An aspartate on a loop, its acidic side chain set among mostly helical neighbours, marked out this site on a DUF2513 domain-containing protein from Rhodobacterales. The binder was a nanobody of 125 residues.

Target sequence: MPKRDLERLRAILFKAESIDINEDDYVSGYIDMMSDLSAEDAYQLLLMRDAGLIEGKDAGLGLFRITNAGHDFLDAVRDEGIWEKTKSRIVKAGGSATLDVVKEIAVSLISRAVLG

Starting nanobody: QVQLQESGGGTVQPGGSLKLSCSAAPERTSSIIAMGWFRQAPGQEREFVAGIISVGSKTYYADSVKGRFTISRDNAMNAVYLQMNSVKAEDTAVYYCAAVTSVRNLSGADAYDYWGQGTQVTVSS

Predicted structure:
Amino acid sequence: MPKRDLERLRAILFKAESIDINEDDYVSGYIDMMSDLSAEDAYQLLLMRDAGLIEGKDAGLGLFRITNAGHDFLDAVRDEGIWEKTKSRIVKAGGSATLDVVKEIAVSLISRAVLG
Amino acid sequence: QVQLQESGGGTVQPGGSLKLSCSAAPERTSSIIAMGWFRQAPGQEREFVAGIISVGSKTYYADSVKGRFTISRDNAMNAVYLQMNSVKAEDTAVYYCAAVTSVRNLSGADAYDYWGQGTQVTVSS
Repeated sequence: MPKRDLERLRAILFKAESIDINEDDYVSGYIDMMSDLSAEDAYQLLLMRDAGLIEGKDAGLGLFRITNAGHDFLDAVRDEGIWEKTKSRIVKAGGSATLDVVKEIAVSLISRAVLG
Repeated sequence: QVQLQESGGGTVQPGGSLKLSCSAAPERTSSIIAMGWFRQAPGQEREFVAGIISVGSKTYYADSVKGRFTISRDNAMNAVYLQMNSVKAEDTAVYYCAAVTSVRNLSGADAYDYWGQGTQVTVSS
């Protein structure tokens, strides 16, 4: 059974952020990622839609927009130092976490840097 | 490389208000994770005043300024503001803007890797 792959999920979101809105359907705000989408990538897209990070009826085919929650998630895990520490905490806690928990860990690490 | 520039400092009467601004430029290739304000009065150590992280715009305040100061951010302009209300004489200090651009194994003020030049705030009658 396919599993949540946090590295792949994060890489897909970064790639999606770099893609311009589809000019033929600019009203939806959807991007088109269909041409380079693997089956593993499609599964991560479906998981991200389930979590509200992306929106689109055909998101598993690579047609979607990133939601505000998706942008917040990306911002939380964008820094490589934060990302490495977040992964380390997940491994120490048993090796899995929901996307909400991943974001909470990352925000906690950022907050500790701000406050000292 | 980030350059921080503060503005808005000056003289204000006790009980008055002042708004400080800090802009980050030229920042195109790396993300600012967090921005904050510190202050230093003559003969004192630099102290944390307020901070804001980029994710969800979560804010943090020193106890001495809670309820009087508000930190805010303009994501489009990559700028941060400090609204200072109900100012007191003990708020007199040089105020520094600072930014965190990468997480390192450092804490407190040392976690901030970029600093502005400072702007003087003087609270006097």

The aspartate was the target's D79, with numbering running sequentially along each chain rather than by an antibody scheme. Every structure and binding change here came from computation, and none from experiment. Each candidate was built on the best design so far, the incumbent, beginning with a nanobody that the model could not place confidently on the target.

## Candidate 1

Relative to the starting design, Y112V in the nanobody's CDR3 made the predicted interaction weaker. A large aromatic side chain gave way to a small branched one, but neither version had a reliable pose, so no contact could explain the loss.

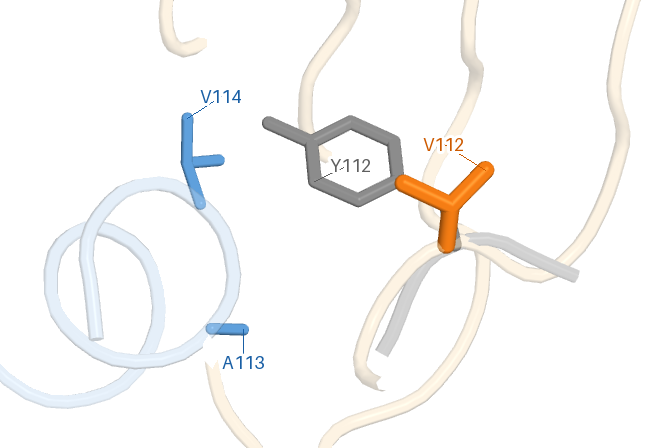
Y112V is shown near target A113 and V114, with the old side chain gray, the new one orange and target residues blue, as in all the close-ups. Throughout, dashed lines are the polar contacts of just the one model drawn; the text goes by what most predictions agree on, which may be fewer bonds.

## Candidate 2

The computed binding call for N105R with Y112F, both in CDR3, was a loss. One replacement added a positive charge, and the other removed a hydroxyl while keeping the ring. The pose remained uncertain, and their effects could not be separated.

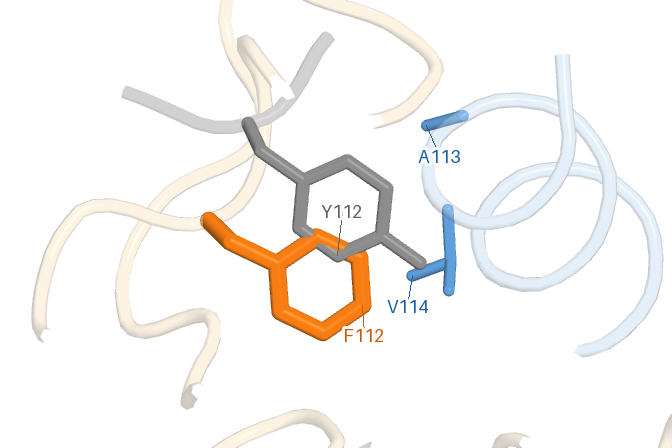
Y112F is shown with target A113 and V114.

## Candidate 3

Predicted binding with R104K, G108A and Y112H, all in CDR3, worsened. These replacements exchanged one basic residue for another, added a methyl group and introduced a smaller, more polar ring. Again there was no dependable interface to interpret, and the starting design stayed.

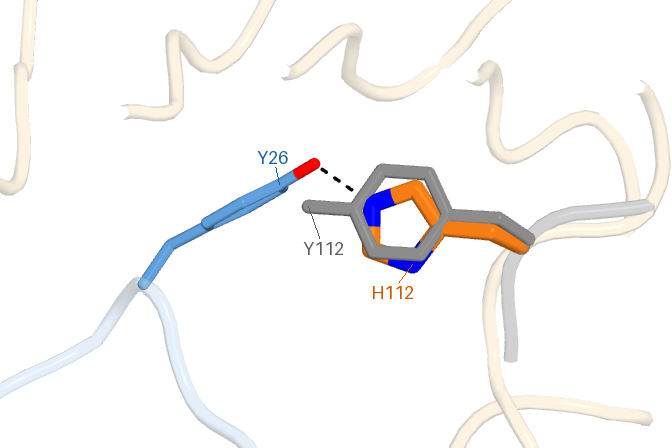
Y112H is shown near target Y26, with the old binder laid onto the new pose.

## Candidate 4

Against the incumbent, V103Y in CDR3 made the modelled interaction stronger. With valine the nanobody had no settled position. Now its Y103 made a backbone hydrogen bond to target D79 and packed against target G81, I82, K85, L109 and A113.

Those residues offered largely nonpolar surface, including the hydrocarbon stem of the lysine, and a broad ring could plausibly span it where valine fell short. As the only replacement, V103Y earned the credit and was carried forward.

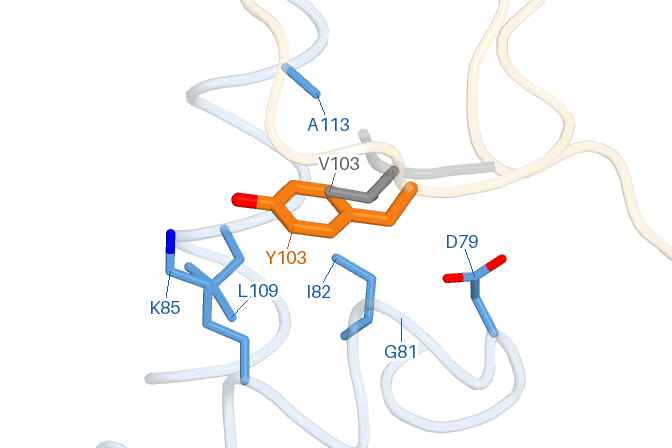
V103Y is shown with target D79, G81, I82, K85, L109 and A113.

## Candidate 5

The predicted call for V100L, S102N and L106G in CDR3 was a gain. The nanobody's L100 grazed target A113 and V114, where valine had made no lasting contact. Position 102 still only brushed target D79, and position 106 target A113, while the binder's Y103 lost its packing on target L109.

These faint contacts hardly explained the gain, though glycine may have let the loop relax. All three replacements entered the incumbent.

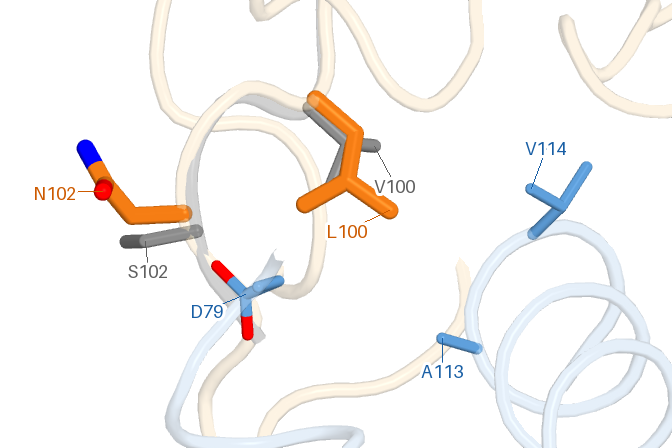
S102N and V100L are shown with target D79, A113 and V114.

## Candidate 6

Modelled binding with Y103V and S107R in CDR3 worsened sharply. The nanobody's Y103 had bonded to target D79 and packed around target I82, and its S107 had rested on target G116. Afterwards, no reliable pose remained. Undoing the earlier tyrosine replacement was the likely cause, although the bulky arginine could have contributed.

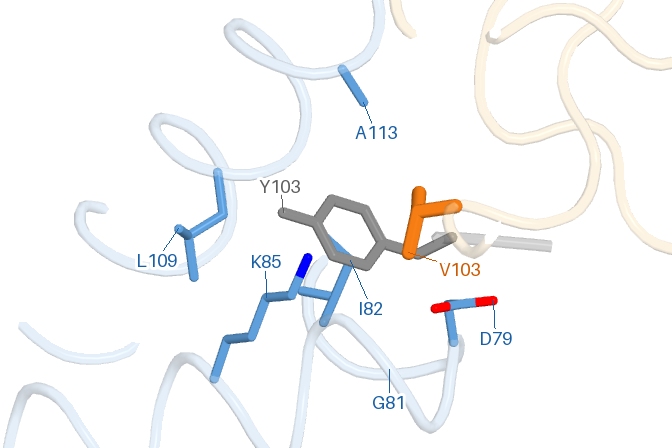
Y103V is shown with target D79, G81, I82, K85, L109 and A113.

## Candidate 7

Compared with the incumbent, I53H in CDR2 and T101R in CDR3 weakened the predicted interaction. Histidine packed on target I110, as isoleucine had, while arginine gave up threonine's light touch on target D79. Elsewhere, the binder's Y60 gained packing on target V114, and its L100 and Y103 on target I110, but its Y112 lost a hydrogen bond to the backbone of target V114.

That lost bond, or a polar ring against a hydrophobic residue, may have outweighed the extra packing.

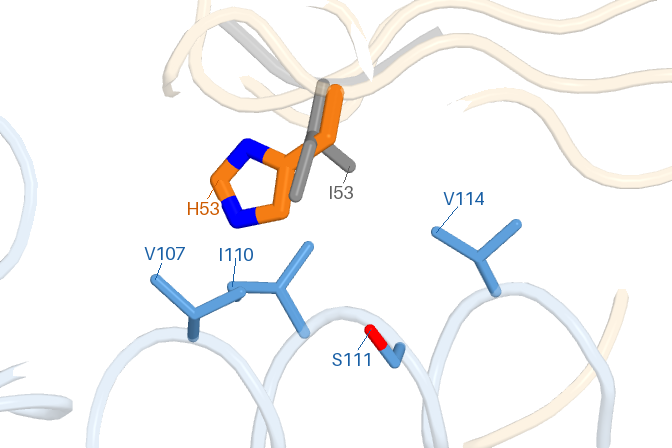
I53H is shown with target V107, I110, S111 and V114.

## Candidate 8

The computed call for V55L in CDR2, with T101Y and G108L in CDR3, was a large loss. The binder's V55 had nestled against target D72, D75, A76 and V107, its T101 had skimmed target D79, and its G108 had shared a backbone-to-backbone hydrogen bond with target A113.

With all three enlarged, the model could no longer place the nanobody with confidence. Crowding seemed plausible, particularly where glycine had let the backbones approach, but no replacement could be singled out.

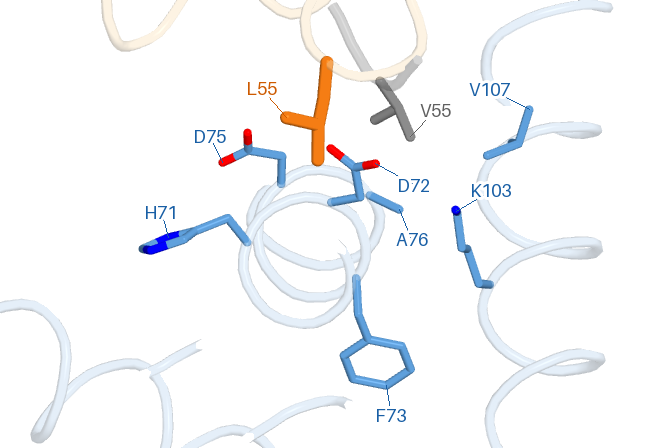
V55L is shown with target H71, D72, F73, D75, A76, K103 and V107, with the variant laid onto the earlier design's pose.

## Candidate 9

Predicted binding with Y103I alone, in CDR3, fell steeply. Tyrosine's backbone bond to target D79 and its packing on target G81, I82, K85 and A113 gave way to an uncertain pose. Isoleucine was hydrophobic and had the same backbone atoms, so the position apparently needed the reach or flat shape of a ring.

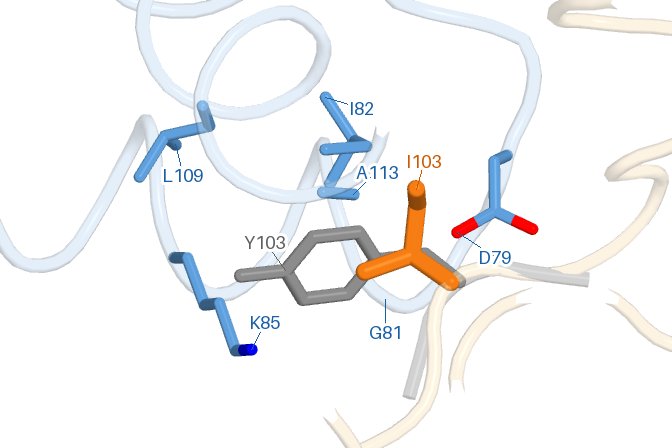
Y103I is shown with target D79, G81, I82, K85, L109 and A113.

## Candidate 10

Relative to the incumbent, N102H and A111L in CDR3 made the modelled interaction far weaker. Histidine grazed target D79 as asparagine had, leucine packed on target A113 as alanine had, and the binder's Y60 even gained packing on target V114. The contacts did not account for so large a drop.

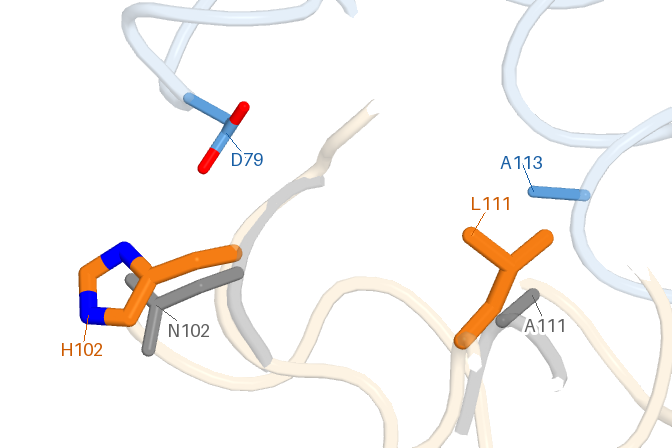
A111L and N102H are shown with target D79 and A113.

## Candidate 11

The predicted call for S30I in CDR1, with N102R and Y103F in CDR3, was essentially no change. Isoleucine lost serine's faint contact with target R78, and arginine, despite its opposite charge, still only skimmed target D79. Phenylalanine kept tyrosine's backbone bond and packing, and added target L109.

This suggested that the ring mattered more than the hydroxyl, though the other replacements could have masked a difference. The incumbent stayed.

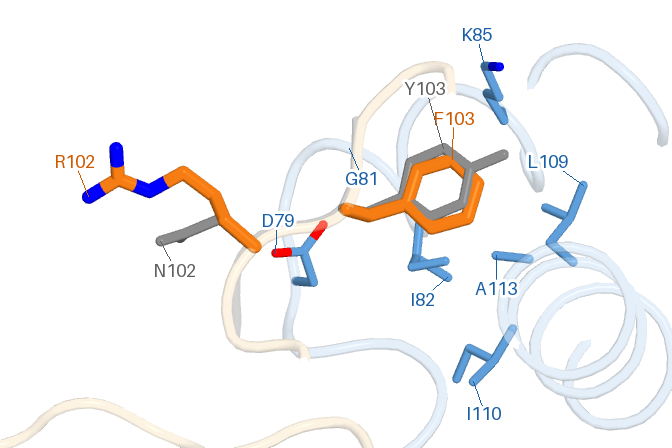
Y103F and N102R are shown with target D79, G81, I82, K85, L109, I110 and A113.

## Candidate 12

Computed binding with S54R in CDR2 and A109V in CDR3 improved. Serine had made no sustained contact, whereas the nanobody's R54 packed against target D75. Position 109 of the binder stayed clear of the target, and its Y103 regained target L109.

A long, positive side chain beside an aspartate was a plausible source of the gain, although no salt bridge was identified and the valine might have helped indirectly. Both replacements were kept.

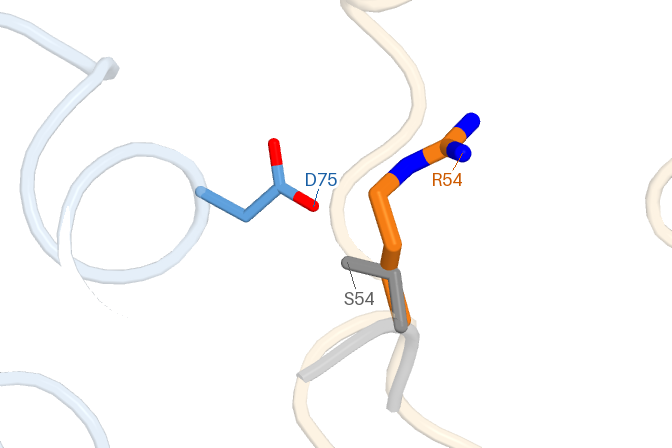
S54R is shown with target D75.

## Candidate 13

Against the incumbent, V55I in CDR2 and Y103V in CDR3 made the predicted interaction much weaker. The binder's V55 had packed on target D75, A76 and V107, and its Y103 had held the patch beside target D79. The new pose was unreliable. Since removing the ring had already proved costly, this said little about isoleucine at 55.

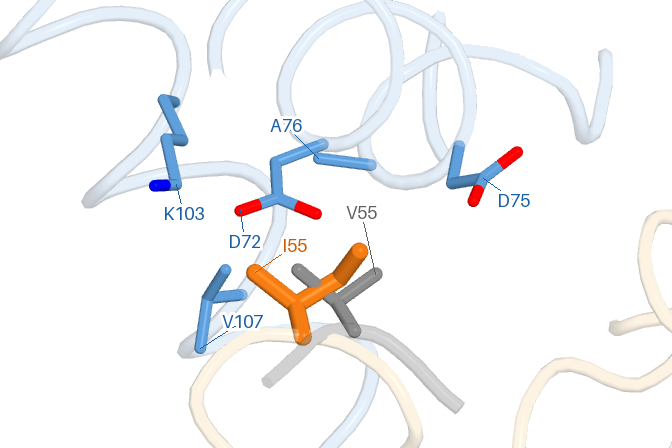
V55I is shown with target D72, D75, A76, K103 and V107.

## Candidate 14

The modelled call for A34N in CDR1 with V55I in CDR2 was a heavy loss. The nanobody's A34 had lightly touched target V114, and its V55 had sat against target D75, A76 and V107. This time the pose became uncertain even with the binder's Y103 present. Either a polar amide near the target's valine or extra bulk at 55 might have been responsible.

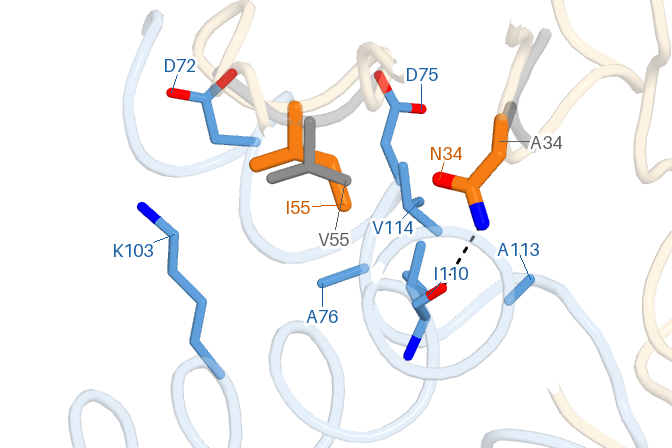
V55I and A34N are shown with target D72, D75, A76, K103, I110, A113 and V114.

## Candidate 15

Predicted binding with G51V and I53L in CDR2 improved. Glycine had scarcely reached target V114, but valine packed against it, and leucine preserved isoleucine's contact with target I110. The binder's F48 lost its packing on target V114, and its S107 moved from target G116 to A113.

Filling space beside a hydrophobic residue could explain the gain, though the two replacements were only tested together. Both were carried forward.

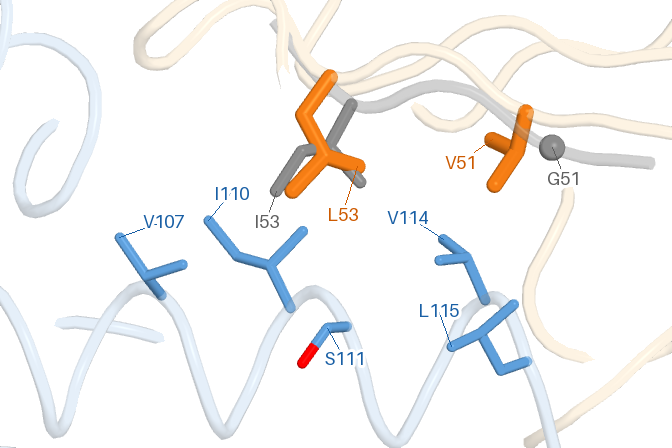
I53L and G51V are shown with target V107, I110, S111, V114 and L115.

## What the target wanted

Candidate 15 was the best design overall, carrying G51V, I53L, S54R, V100L, S102N, V103Y, L106G and A109V. Its predicted binding was far better than the start's, with moderate confidence in the modelled interface.

Final nanobody: QVQLQESGGGTVQPGGSLKLSCSAAPERTSSIIAMGWFRQAPGQEREFVAVILRVGSKTYYADSVKGRFTISRDNAMNAVYLQMNSVKAEDTAVYYCAALTNYRNGSGVDAYDYWGQGTQVTVSS

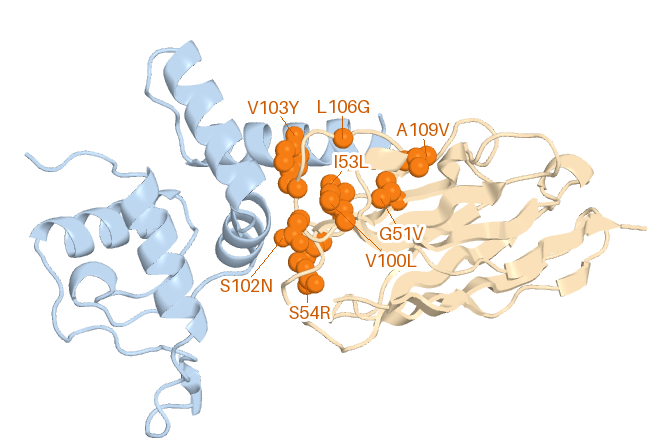
The whole final complex is shown with the target pale blue, the binder pale orange and side chains that differ from the start as orange spheres.

Above all, the predictions favored an aromatic ring at binder position 103, lying on target G81, I82 and K85 with its backbone bonded to target D79. Tyrosine served, and phenylalanine appeared to as well.

In CDR2 they favored aliphatic side chains, V51 against target V114, L53 against target I110 and a compact V55 against target D75, A76 and V107, along with a basic R54 beside target D75. Around these, the binder's I33 packed on target D79 and I110, its K58 on target V107, and its F48 and Y60 on target L115.

The preferred CDR3 kept small residues, S107, G108 and A111, against target A113. Hydrogen bonds joined the binder's G108 to the backbone of target A113, its Y112 to the backbone of target V114, and its N105 to target K85.

The predictions argued most clearly against valine or isoleucine at binder position 103. More tentatively, they disfavored replacing the binder's Y112, enlarging its positions 55, 108 or 111, and putting polar side chains at its positions 34 or 53, since that evidence came from combined replacements or uncertain poses.